# A nanobody against a bacterial universal stress protein

The surface this nanobody covers on its target, a bacterial universal stress protein, consists of one face of a helix, the strand beside it and nearby loops. Every structure and binding effect described here is a computational prediction rather than a measurement.

Target sequence: MPVPMEIRTILVPVDGGPPSEAAVRYALSLAQEERTTLVFCHVQVPVPGYVLDEPLPTGMNVESPEALAWWSAHVLERAQARAAQLGLNARTCSVRANPVRGILDVARAQGVDLIIMGTHGRHGAARALLGSVTEEVLRRANVPVLILPPAAPPRSSGNVDAEDPGALA

Starting nanobody: QVQLQESGGGLVQPGGSLRLSCAASGSDVRFRDVGWYRQAPGKQREPVAISVSDGRTAYAEPVKGRFTISRDNAQNKVYLQMNSLKPEDTAVYYCWLQDEKTGIISWGQGTQVTVSS

Predicted structure:
């Protein structure tokens, strides 16, 4: 795969759960303040409640359009705020589509040069090498796809603390 | 390019009311998801209200029963009616709108609401 001469626009799909965090962190570290635009995208699909980092408002049906839009705007605002804190250019994009089609359509419409995503969700390392969405995006994308492995396992020696990227001491 | 301009913020006493307005250009509010966020001093931004394209709404728990989101399709505006205001509602309020064609979310610049006795 040839290296593009210039990477100006990077698509980072976010799914609202911990697996997308590695992709977001890497994209934030790779982006250059005046040269790179990050496009965070979220594809609105129903999600089981156990994948949500924060509860929805009381009484909201988790499969309703308003719940999907609420969660989508929330996930995207958090990503954009992190980019803004670093002085980076970012756009946020929310679509109602099949996840693979949504990601590929945004990539085309935004003219992205690179897609950064994780291998799969919290279930993935034990079951398969790549999640089905990541595998199909890799197969169908017309631009490079950077795939990040799951977080390294904790050290096997004695007093080992796994560090949560969002936790402080 | 979608552009959003908020207005209607200001200083108000506890128990008072304000109506925030968000004028949109470059996209129809009628066919879009729209919403309001707020950021209080020293806190993270938090969602306040959302209205999806077919008119269904949702509200953050602290504002349920006090705040109402609505649209004026003829003037292409989104409103947030805020009643029974409390000091903890003091924040910068931002509107947002999702572009149907691109999926891009546009964010406004914010309007300050201050509730103090």
């Amino acid at each position: 795969m040839p290296v593009p001469m210039e990477i100006r626009t990077i698509l980072v799909p976010v799914d609202g759960g911990p697996p997308s965090e590695a992709a977001v962190r890497y994209a934030l570290s790779l982006a250059q303040e005046e040269r790179t635009t990050l496009v965070f995208c979220h594809v609105q699909v129903p999600v089981p409640g156990y994948v949500l980092d924060e509860p929805l408002p009381t009484g909201m049906n988790v499969e309703s359009p308003e719940a999907l839009a609420w969660w989508s705007a929330h996930v995207l605002e958090r990503a954009q705020a992190r980019a803004a804190q670093l002085g980076l250019n970012a756009r946020t994009c929310s679509v109602r589509a099949n996840p693979v089609r949504g990601i590929l359509d945004v990539a085309r419409a935004q003219g992205v040069d690179l897609i950064i995503m994780g291998t799969h969700g919290r279930h993935g390392a034990a079951r398969a090498l790549l999640g089905s969405v990541t595998e199909e995006v890799l197969r169908r994308a017309n631009v490079p796809v950077l795939i990040l492995p799951p977080a390294a396992p904790p050290r096997s020696s004695g007093n080992v603390d796994a560090e949560d990227p969002g936790a402080l001491a | 390019q979608v552009q959003l301009q908020e207005s209607g913020g200001g200083l108000v006493q506890p128990g008072g009311s304000l109506r925030l307005s968000c004028a949109a250009s470059g996209s129809d509010v009628r066919f879009r998801d729209v919403g309001w966020y707020r950021q209080a001093p020293g806190k993270q931004r938090e969602p306040v209200a959302i209205s999806v394209s077919d008119g269904r709404t949702a509200y953050a728990e602290p504002v349920k029963g006090r705040f109402t989101i609505s649209r004026d399709n003829a003037q292409n505006k989104v409103y947030l009616q805020m009643n029974s205001l409390k000091p903890e509602d003091t924040a910068v309020y931002y509107c947002w709108l999702q572009d149907e064609k691109t999926g891009i979310i546009s964010w406004g610049q914010g309007t300050q609401v201050t509730v103090s006795s």

Residues are numbered sequentially along each chain, not by an antibody scheme. At the start, the binder's CDR2 and framework cover the target helix from Pro65 to Gln80, with salt bridges from binder Arg56 to target Glu66 and binder Arg45 to target Glu77. CDR3 runs along the target strand from Arg91 to Ser94, and binder Asp33 in CDR1 pairs with target Arg96.

Mutations are always in the binder. Each design is made from the running best and compared with it.

## Design 1: D54G and I105F

What happens with glycine at CDR2 position 54 and phenylalanine at CDR3 position 105?

Result: A predicted loss, so the starting design remains the running best. Position 54 has no steady target contact before or after. Phe105 keeps the backbone hydrogen bond that Ile105 makes with target Thr92 and adds packing against target Ala73, Leu76 and Cys93. The extra contacts do not explain the loss, and either mutation could be responsible.

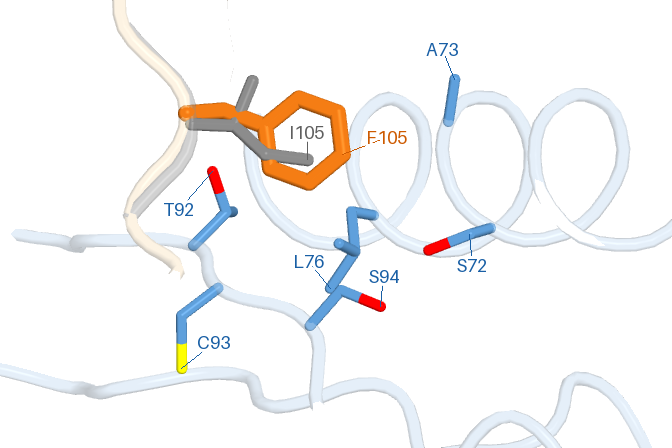
I105F near target Ala73, Leu76, Thr92 and Cys93, with the old side chain gray, the new one orange and target residues blue. The close-ups each come from a single predicted structure, whose polar contacts are dashed; the text counts only contacts that most of the models share.

## Design 2: Q98T and I105V

How do two shorter CDR3 side chains fare?

Result: The pair brings a large predicted loss. In the running best, binder Gln98 lies against target Ser94 and hydrogen-bonds to its backbone, while Ile105 bonds to target Thr92. The variant cannot be placed confidently on the target. Threonine may be too short to replace glutamine, but its effect cannot be separated from valine's.

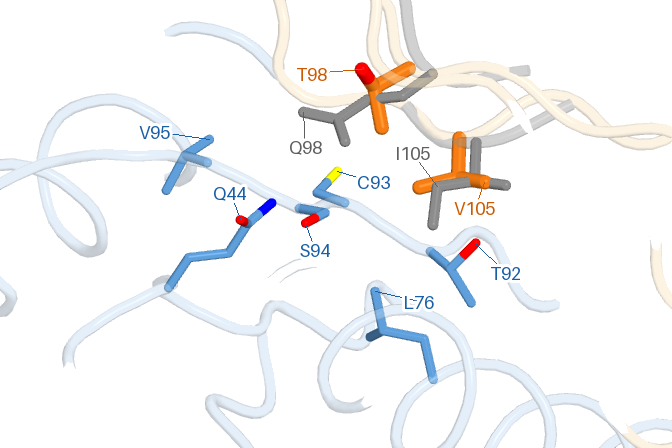
Q98T and I105V beside target Leu76, Thr92, Cys93 and Ser94.

## Design 3: R56K and K101R

Can arginine and lysine trade places in CDR2 and CDR3?

Result: The predicted loss is large. Binder Arg56 rests on target Pro65 and Glu66 and forms a salt bridge with the latter; Lys101 has no lasting contact. After the swaps, no reliable binding mode emerges. Both charges are preserved, so conserving charge is evidently not enough.

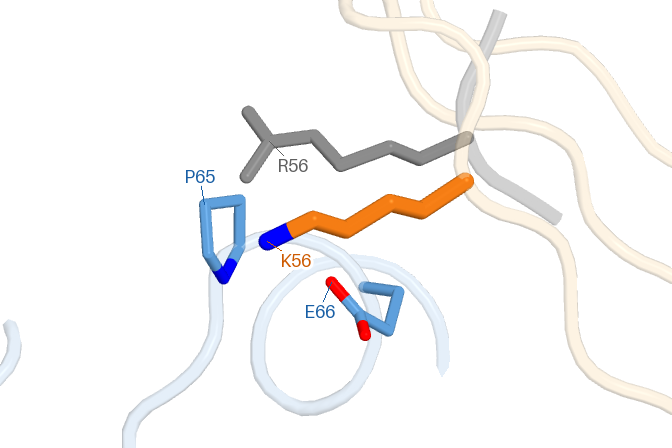
R56K next to target Pro65 and Glu66.

## Design 4: V34A

What does trimming a CDR1 valine to alanine do?

Result: It gives a predicted gain, and this design becomes the running best. Neither Val34 nor Ala34 touches the target steadily, so contacts offer no explanation. This position usually faces a nanobody's core, and a smaller side chain may let the neighboring loops settle differently.

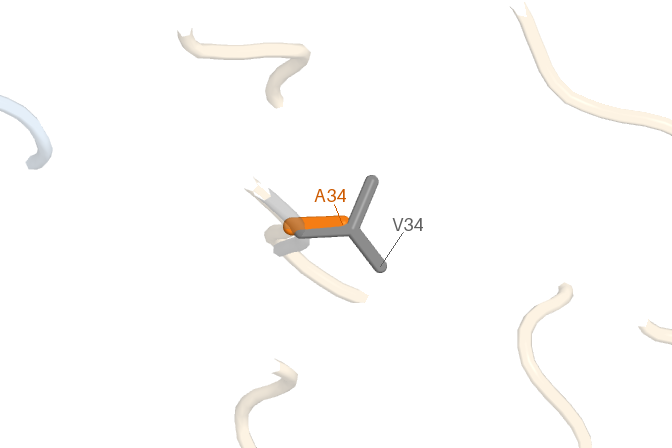
V34A, with no target residue close enough to be drawn.

## Design 5: Y59W and G103D

What follows from tryptophan in CDR2 and aspartate in CDR3?

Result: A large predicted loss. Binder Tyr59 only grazes target Pro57 and Trp70, whereas Gly103 makes a backbone hydrogen bond with target Ser94. The variant's position on the target is uncertain. A bulkier ring or a short, charged side chain beside the strand could each be at fault.

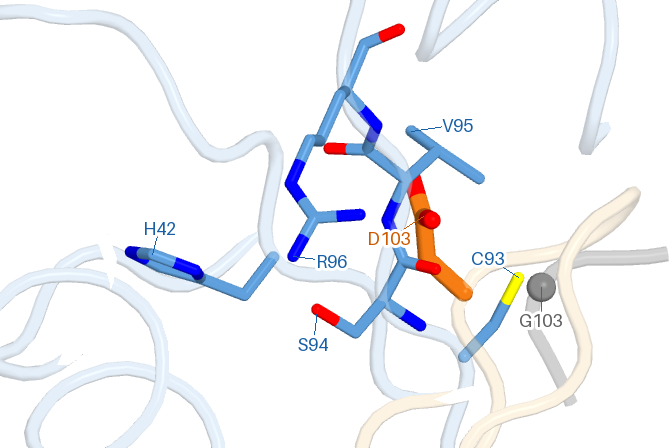
G103D laid onto the earlier design's pose, near target Cys93, Ser94, Val95 and Arg96.

## Design 6: D33G and G103I

How does the binder respond to glycine in CDR1 and isoleucine in CDR3?

Result: Here the prediction is a large loss, with no dependable pose. Glycine removes the carboxylate that binder Asp33 offers target Arg96. Isoleucine adds a branch close to the backbone that bonds with target Ser94. Either change might matter, and this design cannot distinguish them.

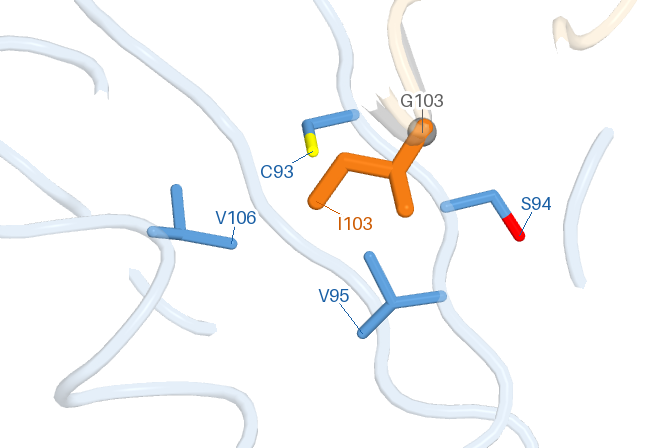
G103I laid onto the earlier design's pose, near target Cys93, Ser94, Val95 and Val106.

## Design 7: I104V

Does removing one methyl group in CDR3 matter?

Result: This mutation alone causes a large predicted loss. Binder Ile104 sits against target Cys93, between the two binder positions that hydrogen-bond to the strand. With valine, the complex is no longer modelled confidently. The likely inference is that this spot needs more hydrophobic reach than valine supplies.

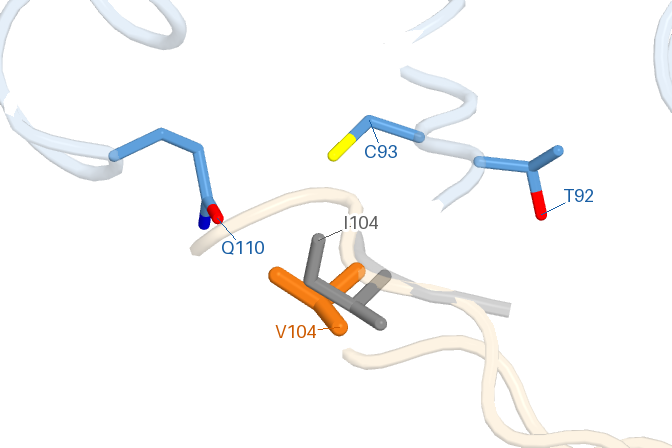
I104V beside target Thr92, Cys93 and Gln110.

## Design 8: R56Q and I104F

What about glutamine at CDR2 position 56 with phenylalanine at CDR3 position 104?

Result: Predicted binding is essentially unchanged, and the V34A design stays the running best. Gln56 still touches target Glu66 but gives up the salt bridge and the contact with Pro65. Phe104 reaches beyond target Cys93 to Val39, Arg91, Thr92 and Gln110. Broader packing may offset the missing charge pair, or both mutations may be neutral.

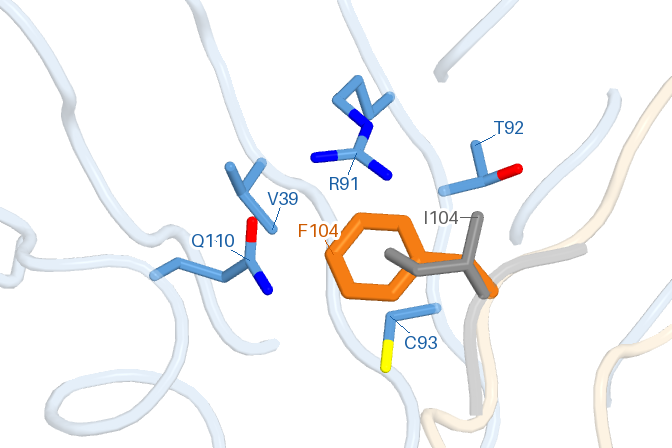
I104F among target Val39, Arg91, Thr92, Cys93 and Gln110.

## Design 9: D33N

Can an amide stand in for the CDR1 aspartate?

Result: A large loss is predicted. Asparagine is about the size of aspartate but lacks the charge for a salt bridge with target Arg96, and the variant finds no convincing placement. This suggests that the charge matters in the present background.

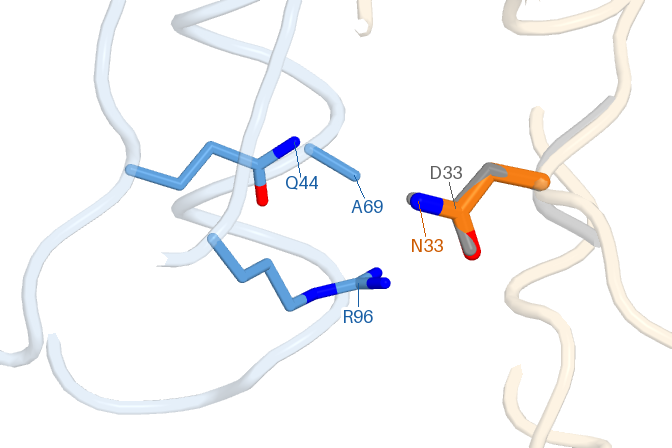
D33N laid onto the earlier design's pose, near target Gln44, Ala69 and Arg96.

## Design 10: R56F

How does an aromatic ring fare at CDR2 position 56?

Result: It produces a large predicted loss and leaves the binding mode unresolved. Phenylalanine cannot reproduce arginine's salt bridge with target Glu66. Glutamine also lacks that bridge, yet is tolerated alongside I104F, so the trouble may include setting a rigid, nonpolar ring beside a charged residue.

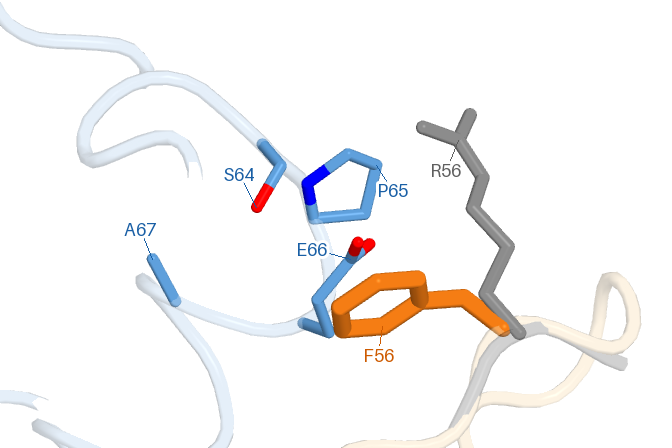
R56F laid onto the earlier design's pose, near target Pro65 and Glu66.

## Design 11: D33S and G103E

What comes of serine in CDR1 together with glutamate in CDR3?

Result: A predicted gain makes this the running best. Ser33 gives up the salt bridge with target Arg96 and merely brushes Ala69. Glu103 keeps the backbone bond to target Ser94 and adds packing on Val95. Elsewhere, binder Ile105 gains another hydrogen bond with target Thr92 and binder Trp107 reaches target Leu76, while binder Tyr37 loses its contacts with target Ala73 and His74.

A closer fit along the strand may outweigh the lost contacts, though neither mutation is tested alone. The Arg96 bridge is thus dispensable in this combination.

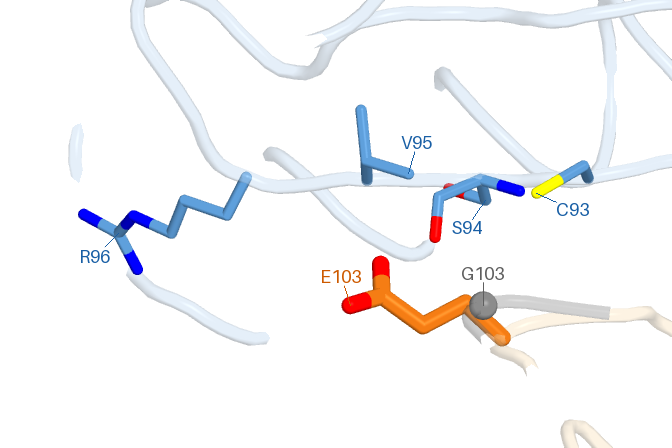
G103E beside target Cys93, Ser94, Val95 and Arg96.

## Design 12: S33D and I105L

What happens when aspartate returns to CDR1 and leucine enters CDR3?

Result: The two yield a predicted gain and are carried forward in the running best. Asp33 restores the salt bridge with target Arg96. Leu105 retains both hydrogen bonds with target Thr92 and now packs against Ala73, Leu76, Thr92, Cys93 and Ser94. Leucine branches farther from the backbone than isoleucine, which may suit the hydrophobic space between helix and strand. How the gain divides between the mutations is unknown.

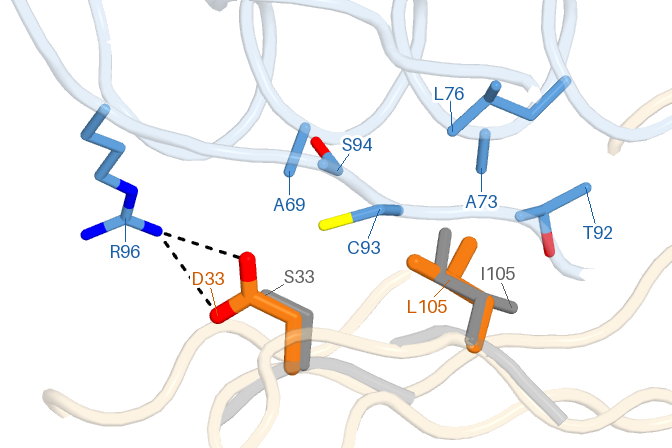
S33D and I105L with target Ala73, Leu76, Thr92, Cys93 and Arg96.

## Design 13: Y59D and E103Y

What if CDR2 trades tyrosine for an acid while CDR3 does the reverse?

Result: The outcome is a large predicted loss. Asp59, like Tyr59, scarcely meets target Pro57 and Trp70. Tyr103 keeps the Ser94 bond and Val95 contact and spreads onto target Cys93, Asp105, Val106 and Ala109. Binder Thr102 and Ile104 reach target Gln110, but binder Ile104 and Leu105 leave target Cys93, and binder Trp107 leaves target Leu76. The ring may pull CDR3 out of position, although Y59D could also contribute.

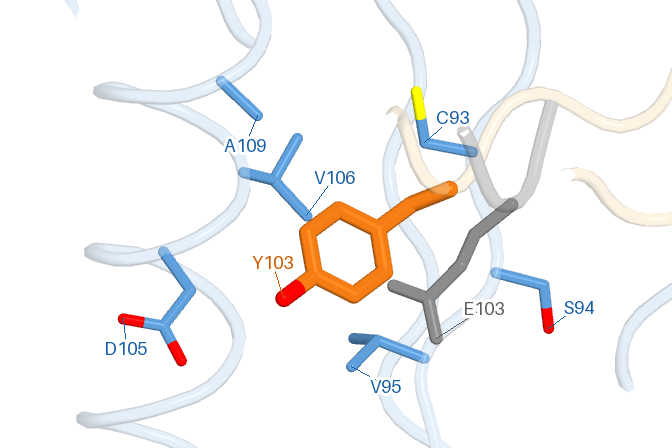
E103Y among target Cys93, Val95, Asp105, Val106 and Ala109.

## Design 14: E103L

What does exchanging the CDR3 glutamate for leucine do?

Result: There is no appreciable predicted change, so the running best keeps Glu103. Leucine makes the same backbone bond with target Ser94 and the same contact with Val95. The negative charge therefore seems unnecessary, with the carbon portion of either side chain probably providing the packing.

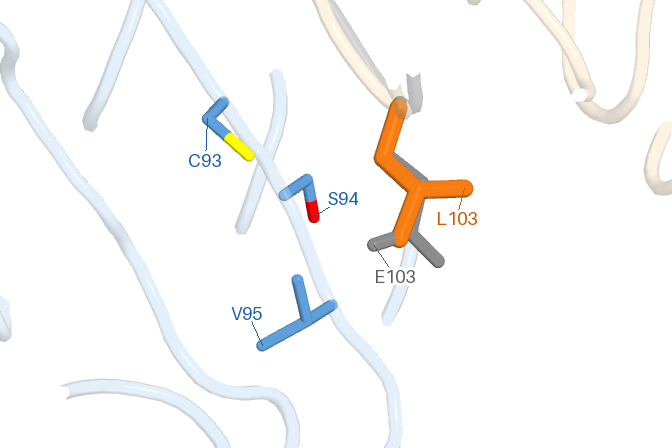
E103L beside target Cys93, Ser94 and Val95.

## Design 15: R32F

How does phenylalanine fare in place of a CDR1 arginine?

Result: The swap leads to a large predicted loss, and no pose can be trusted. Binder Arg32 makes only glancing contact with target Ser94 and Arg96, too little to explain the effect. The ring might disturb CDR1 and the neighboring Asp33.

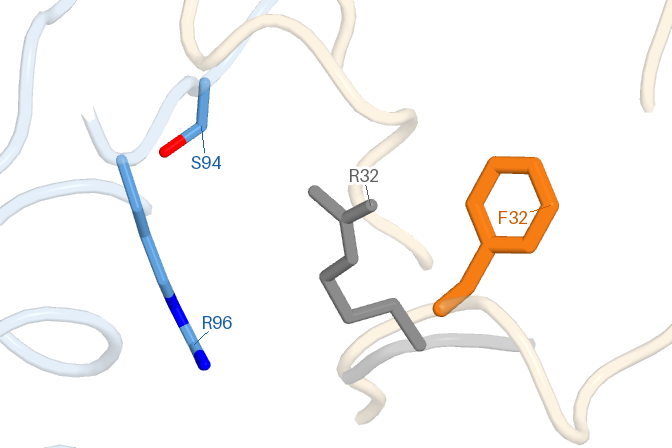
R32F laid onto the earlier design's pose, near target Ser94 and Arg96.

## Design 16: I50Y and L105V

What follows from enlarging a CDR2 side chain and shrinking one in CDR3?

Result: A large predicted loss, with the binder's placement left in doubt. Binder Ile50 fits against target Ala69 and Trp70, where tyrosine may be too bulky. Valine may fall short of the space that Leu105 fills near target Ala73 and Leu76. Both designs containing Val105 fare badly, but each carries a second mutation.

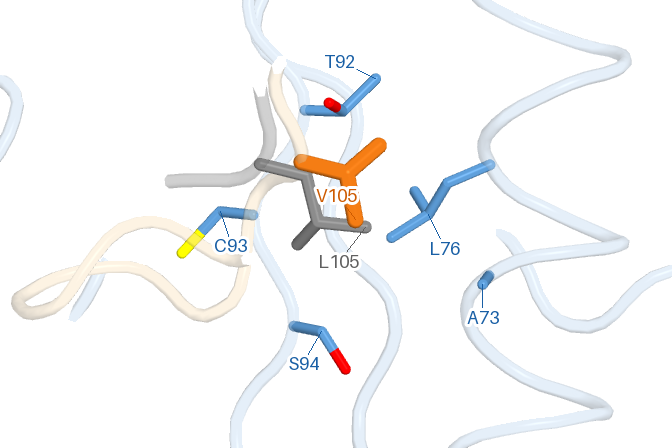
L105V laid onto the earlier design's pose, near target Ala73, Leu76, Thr92 and Cys93.

## Design 17: D33Q and V52M

How do longer side chains in CDR1 and CDR2 perform?

Result: Together they incur a large predicted loss. Gln33 replaces the salt bridge with faint contacts to target Gln44, Ala69 and Arg96. Met52 extends valine's contact with target Glu66 to Pro65 and Ala69. The missing charge pair could be costly, or methionine could crowd the helix.

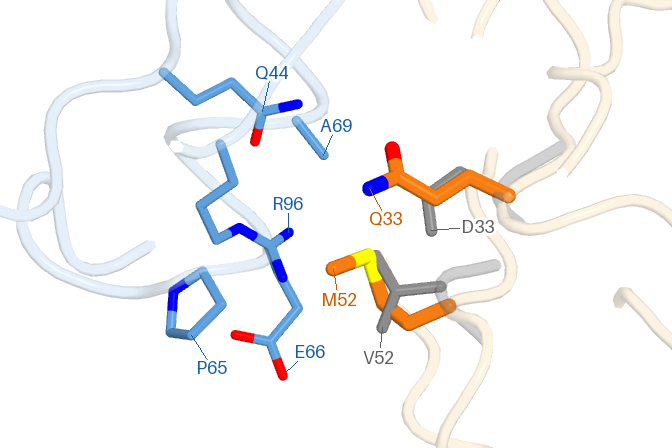
D33Q and V52M near target Gln44, Pro65, Glu66, Ala69 and Arg96.

## Design 18: V52M

What does the CDR2 methionine do by itself?

Result: It too shows a large predicted loss. Binder Val52 lies against target Glu66, whereas the methionine variant has no well-defined pose, even with Asp33 intact. V52M is thus enough to cause a loss, perhaps because there is room here only for a compact side chain.

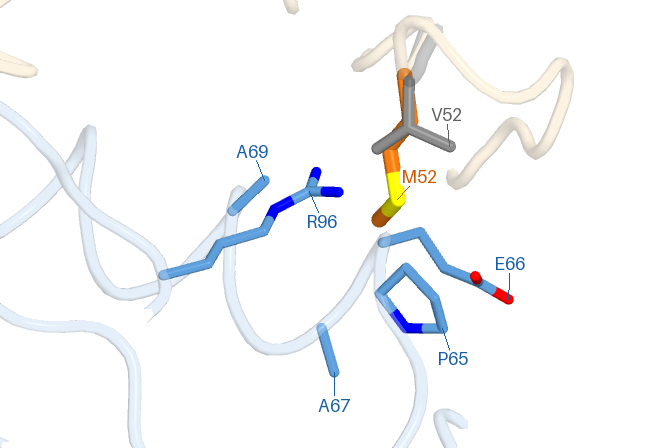
V52M laid onto the earlier design's pose, near target Pro65, Glu66 and Ala69.

## The overall best design

Design 12 is the overall best, with a confidently modelled interface and a large predicted gain over the start. It carries V34A, G103E and I105L, with position 33 back at aspartate.

Final nanobody: QVQLQESGGGLVQPGGSLRLSCAASGSDVRFRDAGWYRQAPGKQREPVAISVSDGRTAYAEPVKGRFTISRDNAQNKVYLQMNSLKPEDTAVYYCWLQDEKTEILSWGQGTQVTVSS

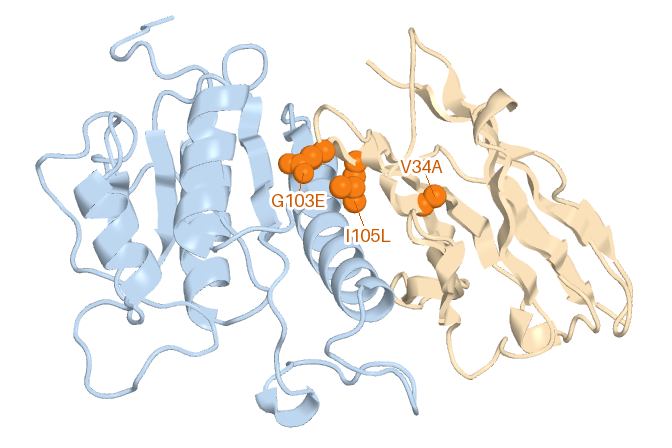
The final complex, with the target pale blue, the binder pale orange and side chains that differ from the start as orange spheres.

## What this target wants from a binder

Along the target strand, the predictions favor a CDR3 whose backbone bonds to Ser94 and Thr92 through binder positions 103 and 105. Glutamate or leucine at 103 covers target Val95. Position 104 favors isoleucine against target Cys93, with phenylalanine tolerated alongside R56Q. Leucine is the best-supported choice at 105, between helix and strand. In CDR1, the predictions favor alanine at 34 and aspartate at 33, facing target Arg96.

On the helix, the favored design keeps compact hydrophobic side chains at binder positions 50 and 52 and arginine at 56, opposite target Glu66. Binder Pro47, Ala58 and Ala60 cover target Trp70, Trp96 meets target Ala73, and Tyr37, Arg45 and Trp107 surround target Glu77, though these binder positions are never varied.

The predictions most clearly disfavor I104V, D33N, R56F, R32F and V52M, each costly alone. Valine at 105 and aspartate, isoleucine or tyrosine at 103 are suspect, but appear only in pairs. Additional contacts do not by themselves bring a predicted gain, and side chains that fit while preserving the strand pairing appear to serve best.